# Reshaping a minibinder for a DUF218 domain

Our starting design is a helical minibinder of 63 residues, and it lays its first helix along a DUF218 domain-containing protein from Alteromonadales. Every structure and binding effect we discuss comes from computation, and none has been measured.

Here is the target: MNSAIVLLGAPNDNTGKLSVIAKSRCDKVLDVFQQNMTCHILCTGGFGEHFNTTTKPHAHYCQQYLQSKGVARSVFYKPALSRYTLEDALLAKPILEQHKIDHIILVTSDFHLERALLVFSHVLPNRVLSYHAAKSPMSRNERDALVAHEKTAIIRERDNLKNIENYL

And here is the starting binder: QEFAEDYFEYALFFQEFYYELLENPDEDPDTVIKNFLKKKGLDISVEEFKKQLKEYVKKYPKP

Let's walk along that first helix. The binder's E5, Y7, F8, A11 and L12 cover a largely nonpolar patch made of the target's L90, L91, P94, Y167 and L168, with Y7 also hydrogen bonding to Y84 and E87. Midway, binder Q15 hydrogen bonds to the target backbone at L81 and L91. Further on, binder Y18, Y19, L22 and E23 meet target F47, P57, K78, P79 and L81. From the third helix and the loop after it, binder Y56 and Y60 reach target R83, Y84 and E87.

We compare each mutant with the incumbent, the best design so far. Changes are always in the binder.

## Y56E and P61M

We begin with Y to E at position 56, in the third helix, and P to M at position 61, in the following loop. Predicted binding is weaker. Y56 packed against the target's R83 and hydrogen bonded to R83 and E87, while P61 only grazed R83 and Y84. Glutamate removes the ring and may put negative charge near E87, but the mutant cannot be placed reliably, and we cannot separate the two changes.

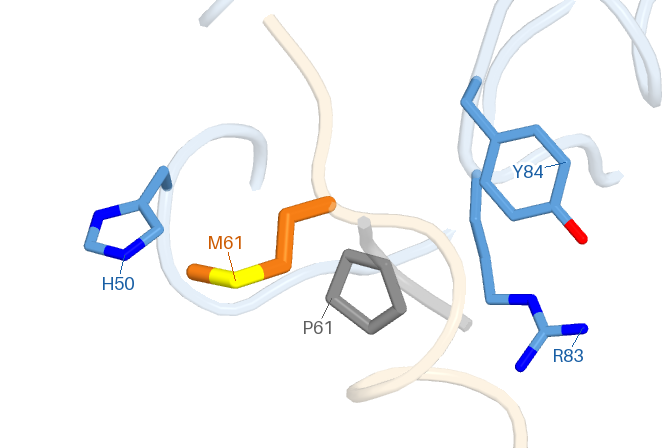
P61M near target H50, R83 and Y84, with the old side chain gray, the new one orange and target residues blue. Dashes in these pictures mark polar contacts in a single prediction; the text counts only contacts that most of the models share.

## Q15E

With Q to E at position 15, midway along the first helix, the modelled interaction gets weaker. Glutamate keeps the hydrogen bond to the target's L81 backbone and packs against L81 and L91, but the bond to the L91 backbone goes, as does binder Y18's contact with L81. An amide can both donate and accept hydrogen bonds, whereas a carboxylate only accepts, and its charge may be costly among leucines.

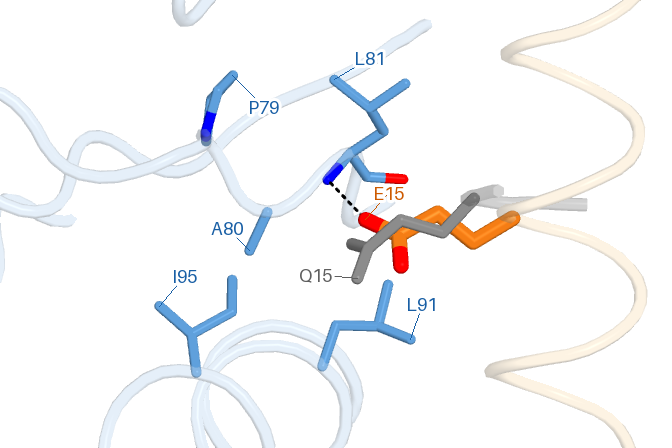
Q15E beside target P79, L81 and L91.

## Q15N, Y18L and L22Y

Now take Q to N at position 15, Y to L at position 18 and L to Y at position 22, all in the first helix. Predicted binding comes out weaker, and the binder's placement is uncertain. These changes shorten the amide that reached the target backbone, remove the ring lying on F47 and L81, and add bulk by P57. Any of them could be responsible.

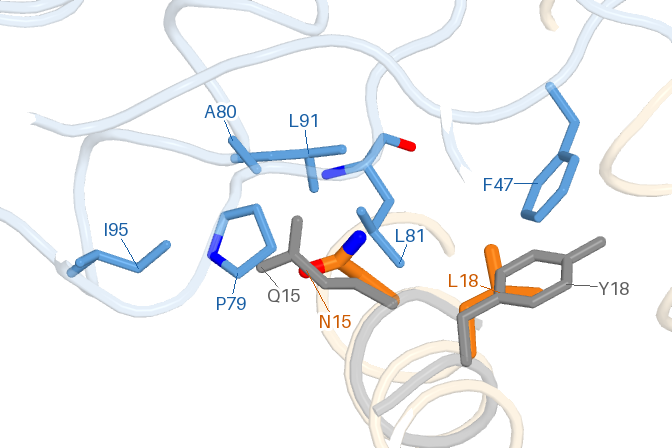
Q15N and Y18L with target F47, L81 and L91.

## E5F

Changing E to F at position 5, early in the first helix, leaves predicted binding about the same. The glutamate rested on the target's Y167, and the phenylalanine barely reaches it. Two rings can stack, but evidently these find little overlap.

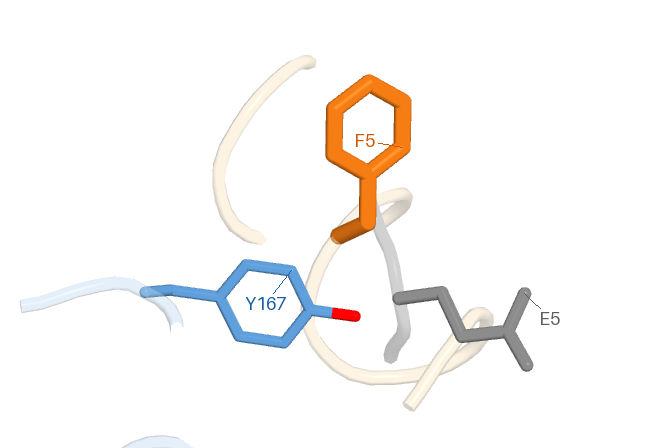
E5F next to target Y167.

## A11N and Y56D

Next come A to N at position 11, in the first helix, and Y to D at position 56. The modelled interaction gets far weaker, with no trustworthy pose to inspect. A polar amide replaces the methyl group that touched the target's L91, and a short acid replaces the tyrosine that engaged R83 and E87. Both are plausible liabilities, and we cannot apportion the loss.

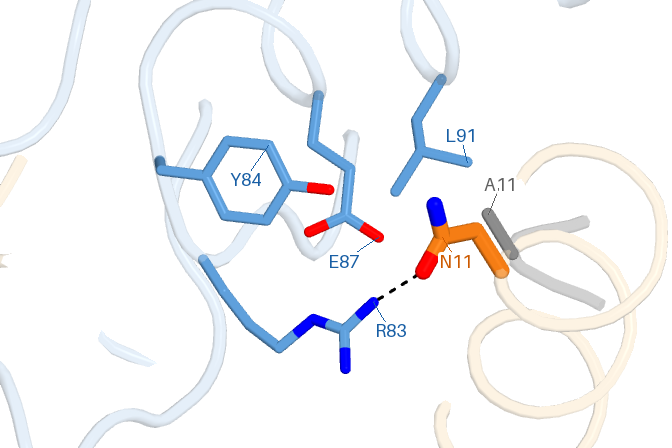
A11N with target R83, Y84, E87 and L91.

## A11F

What about A to F at position 11, alone? Predicted binding is far weaker. Alanine sat directly against the target's L91, so a large, rigid ring may simply not fit. That remains an inference, because this complex is too uncertain to show us its contacts.

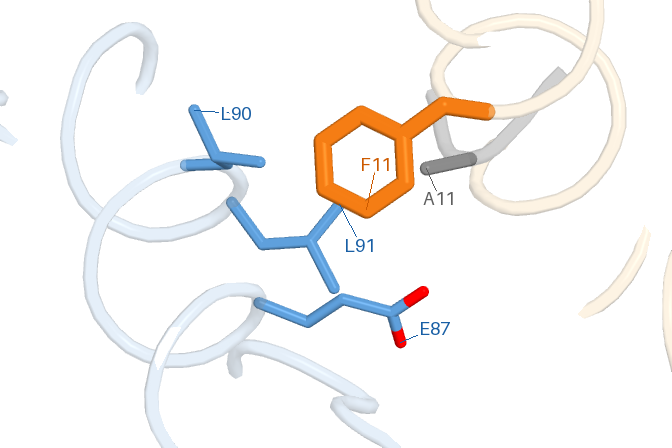
A11F facing target E87, L90 and L91.

## L12V and E23M

This mutant pairs L to V at position 12 with E to M at position 23, both in the first helix, and the modelled interaction gets weaker. Leucine covered the target's L91 and P94, and valine has less reach and suits helices less well. Methionine cannot make the salt bridge that E23 made with the target's K78. No dependable pose tells us which matters.

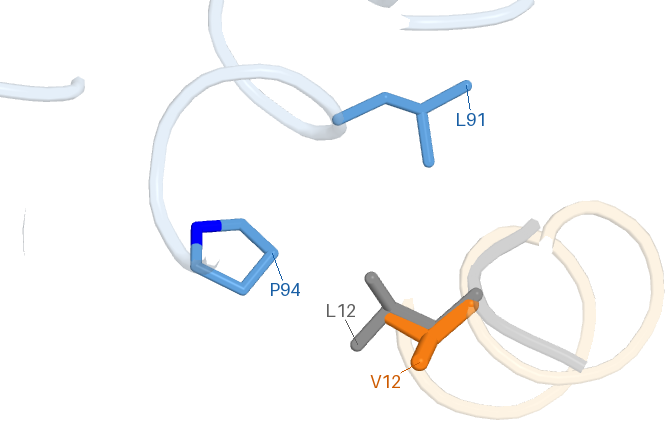
L12V near target L91 and P94.

## A4V

For A to V at position 4, just before the first helix, predicted binding is essentially unchanged. Alanine brushed the target's Y167. Valine packs on I164, but binder L12 loses contact with P94, so gain and loss may cancel. The starting design is still the incumbent.

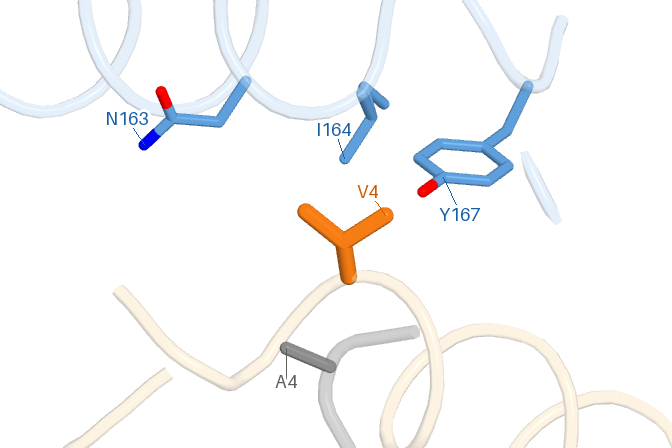
A4V with target N163, I164 and Y167.

## A11L

With A to L at position 11, predicted binding is stronger. Where alanine touched only the target's L91, leucine packs against E87, L90 and L91. It seems to fill the available space in a way the bulkier, flat phenylalanine could not.

The surroundings shift too. Binder Q1 gains a backbone hydrogen bond to target N163, F3 meets I164, and K62 meets Y84, while Y7 slips off L90 and L12 loosens from L91 and P94. This mutant becomes the incumbent.

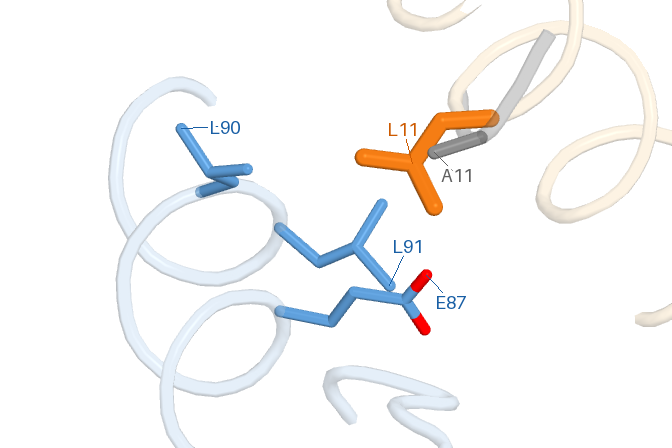
A11L facing target E87, L90 and L91.

## L22A and V57I

We combine L to A at position 22, late in the first helix, with V to I at position 57, in the third. The modelled interaction gets stronger. Alanine still touches the target's P57, and isoleucine just reaches R83, where valine had no lasting target contact. Binder P25 now rests on target K56 and Y7 returns to L90, although E23 loses its salt bridge with K78. The smaller side chain may let this end settle closer, but neither change is tested alone. We carry both forward.

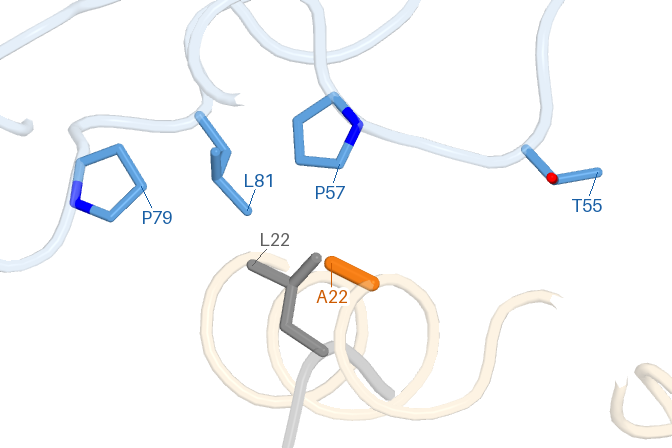
L22A with target T55, P57, P79 and L81.

## K62F

Put in K to F at position 62, in the tail loop, and predicted binding is weaker. Lysine lay against the target's Y84, whereas phenylalanine moves over to L86, N160 and I164. Binder Y7, Q15 and Y56 gain contacts, but Q1 loses its backbone hydrogen bonds to target N160 and N163, and F3 leaves L86. The new ring may be competing with the binder's own N-terminus for the same surface.

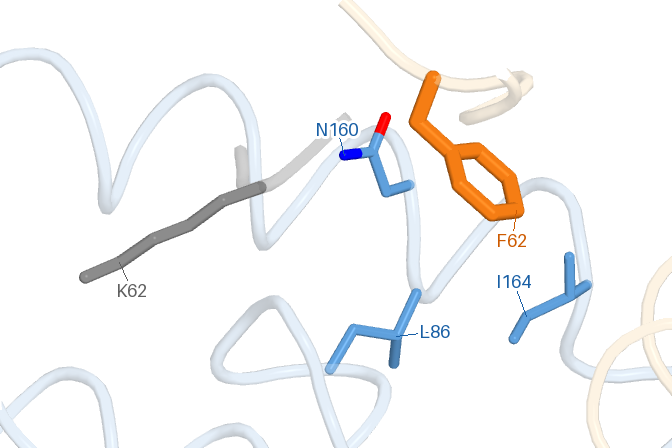
K62F with target L86, N160 and I164, the old binder laid onto the new pose.

## Q1P, L12F and E55D

Here we have Q to P at position 1, L to F at position 12 and E to D at position 55. Together they make the modelled interaction stronger. In the first helix, leucine had been barely reaching the target's L91 and P94, and the larger phenylalanine packs on both. At the N-terminus, proline only skims N160 and N163, giving up glutamine's backbone hydrogen bonds. Position 55, in the third helix, has no persistent target contact either way.

Elsewhere, binder F3 gains target N163, Q15 packs on L81 and L21 reaches F47, while Y7 loses its hydrogen bond to E87 and Y19 its packing on P79. The new ring is a tempting explanation, but it is not isolated. All three changes enter the incumbent.

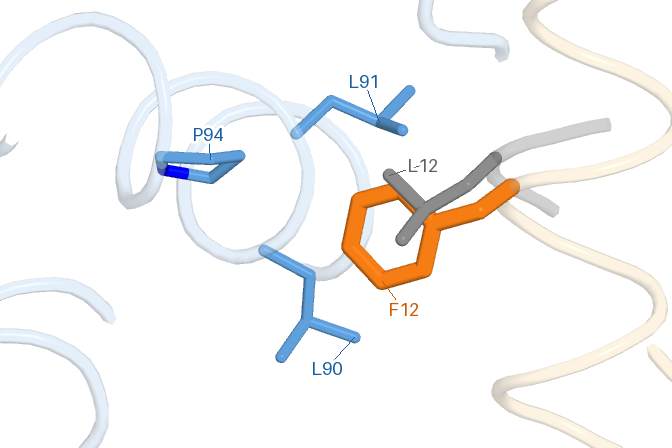
L12F beside target L90, L91 and P94.

## P63Y

After P to Y at position 63, the binder's C-terminus, predicted binding is weaker. Both residues pack against the target's Y84 and R156, so the ring finds no new partner. Binder Y56 gains a hydrogen bond to R83, but I57 leaves R83, Y60 loses its backbone bond to Y84, and F3 leaves N163. Perhaps the compact, rigid proline helps hold the tail in place.

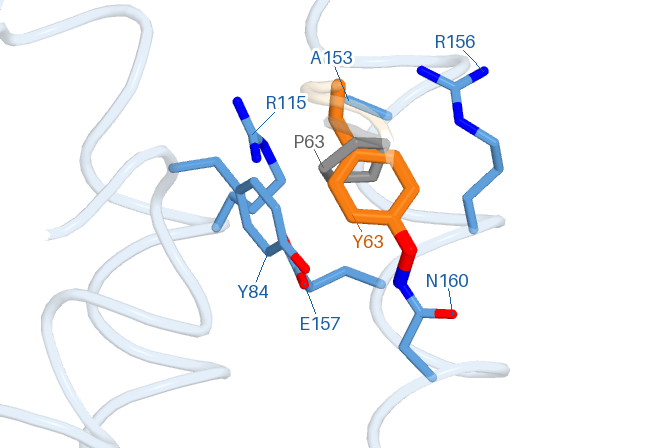
P63Y with target Y84, R115, R156 and N160.

## F12Y

Going from F to Y at position 12 makes no real difference to the modelled interaction. The ring still covers the target's L91 and P94, and the hydroxyl adds a hydrogen bond to the L90 backbone. That bond may only repay the cost of taking the hydroxyl out of water. We keep phenylalanine.

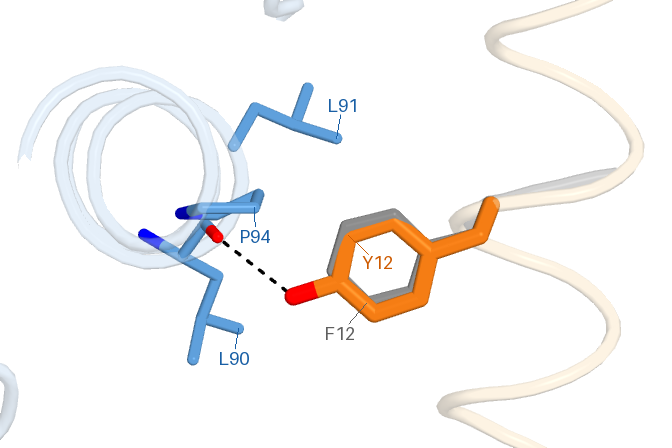
F12Y beside target L90, L91 and P94.

## E5N, Y7W and Q15E

In the first helix, we make E to N at position 5, Y to W at position 7 and Q to E at position 15. Predicted binding is weaker. Asparagine lets go of the target's Y167. Tryptophan extends from L90 onto L86 and I164, while binder F3 loses L86, N160 and N163, which suggests crowding. Glutamate keeps glutamine's contacts with L81 and L91, although it weakened predicted binding when tried alone earlier. The loss could be shared.

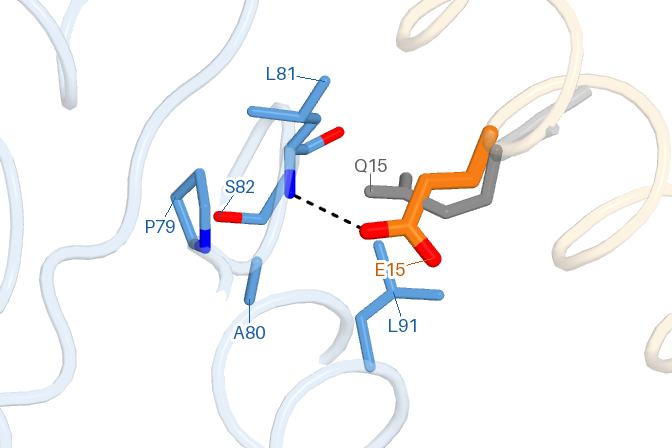
Q15E with target A80, L81, S82 and L91.

## A4M, Y7R and Q15M

With A to M at position 4, Y to R at position 7 and Q to M at position 15, the modelled interaction gets weaker. M4 lacks even alanine's light touch on the target's Y167. R7 trades packing on L90 for a hydrogen bond to Y84. M15 stays against L91 but, having no amide, loses the L81 backbone bond, and it no longer packs there. Binder F3 again leaves L86, N160 and N163. No single change can be blamed.

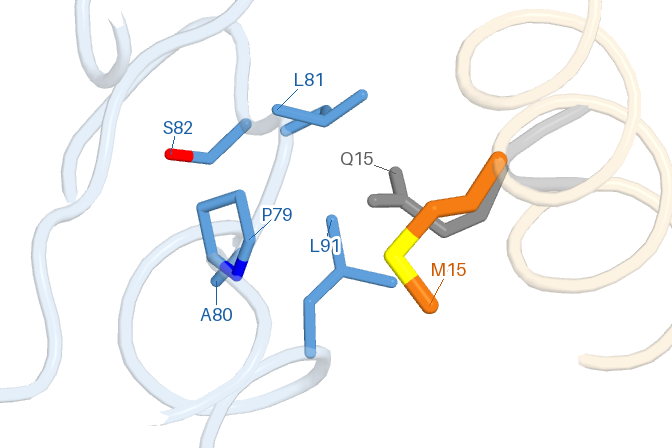
Q15M with target A80, L81, S82 and L91.

## What the target wants

The best design carries Q1P, A11L, L12F, L22A, E55D and V57I. Its predicted binding is far stronger than the starting design's, and its interface is modelled with confidence.

Here is its sequence: PEFAEDYFEYLFFFQEFYYELAENPDEDPDTVIKNFLKKKGLDISVEEFKKQLKDYIKKYPKP

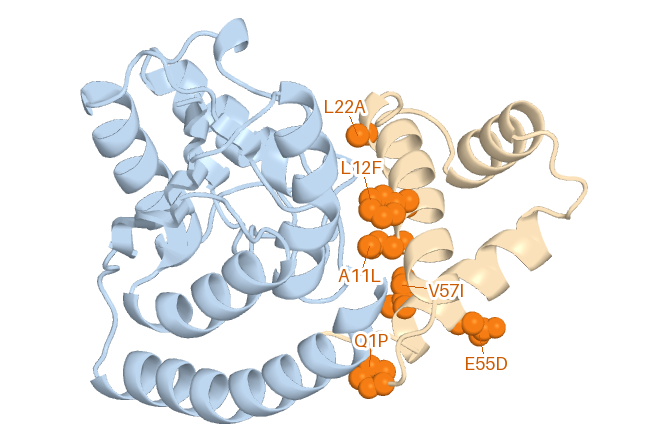
The whole final complex, target pale blue and binder pale orange, with side chains that differ from the start as orange spheres.

The predictions favor a closely fitted nonpolar face over the target's L90, L91, P94, I164 and Y167, supplied by binder F3, Y7, F8, L11 and F12. The clearest preference is at position 11, where leucine outperforms alanine and phenylalanine fares far worse. Position 12 takes phenylalanine or tyrosine about equally well.

They also favor glutamine at binder position 15, hydrogen bonding to the target's L81 backbone. Beyond it, binder Y18, Y19, L21 and P25 cover the loops around target F47, K56, K78 and L81, and alanine at position 22 suffices against P57. On the other flank, binder Y56 hydrogen bonds to target E87, while I57, Y60, K62 and P63 hold the R83 and Y84 loop.

The predictions argue against glutamate at binder position 15, phenylalanine at 62 and tyrosine at 63. Acids at position 56 and replacements for Y7 are also suspect, though tested only alongside other changes. Finally, avoid dislodging binder F3, since its lost contacts repeatedly accompany weaker predicted binding, even when a new side chain gains contacts of its own.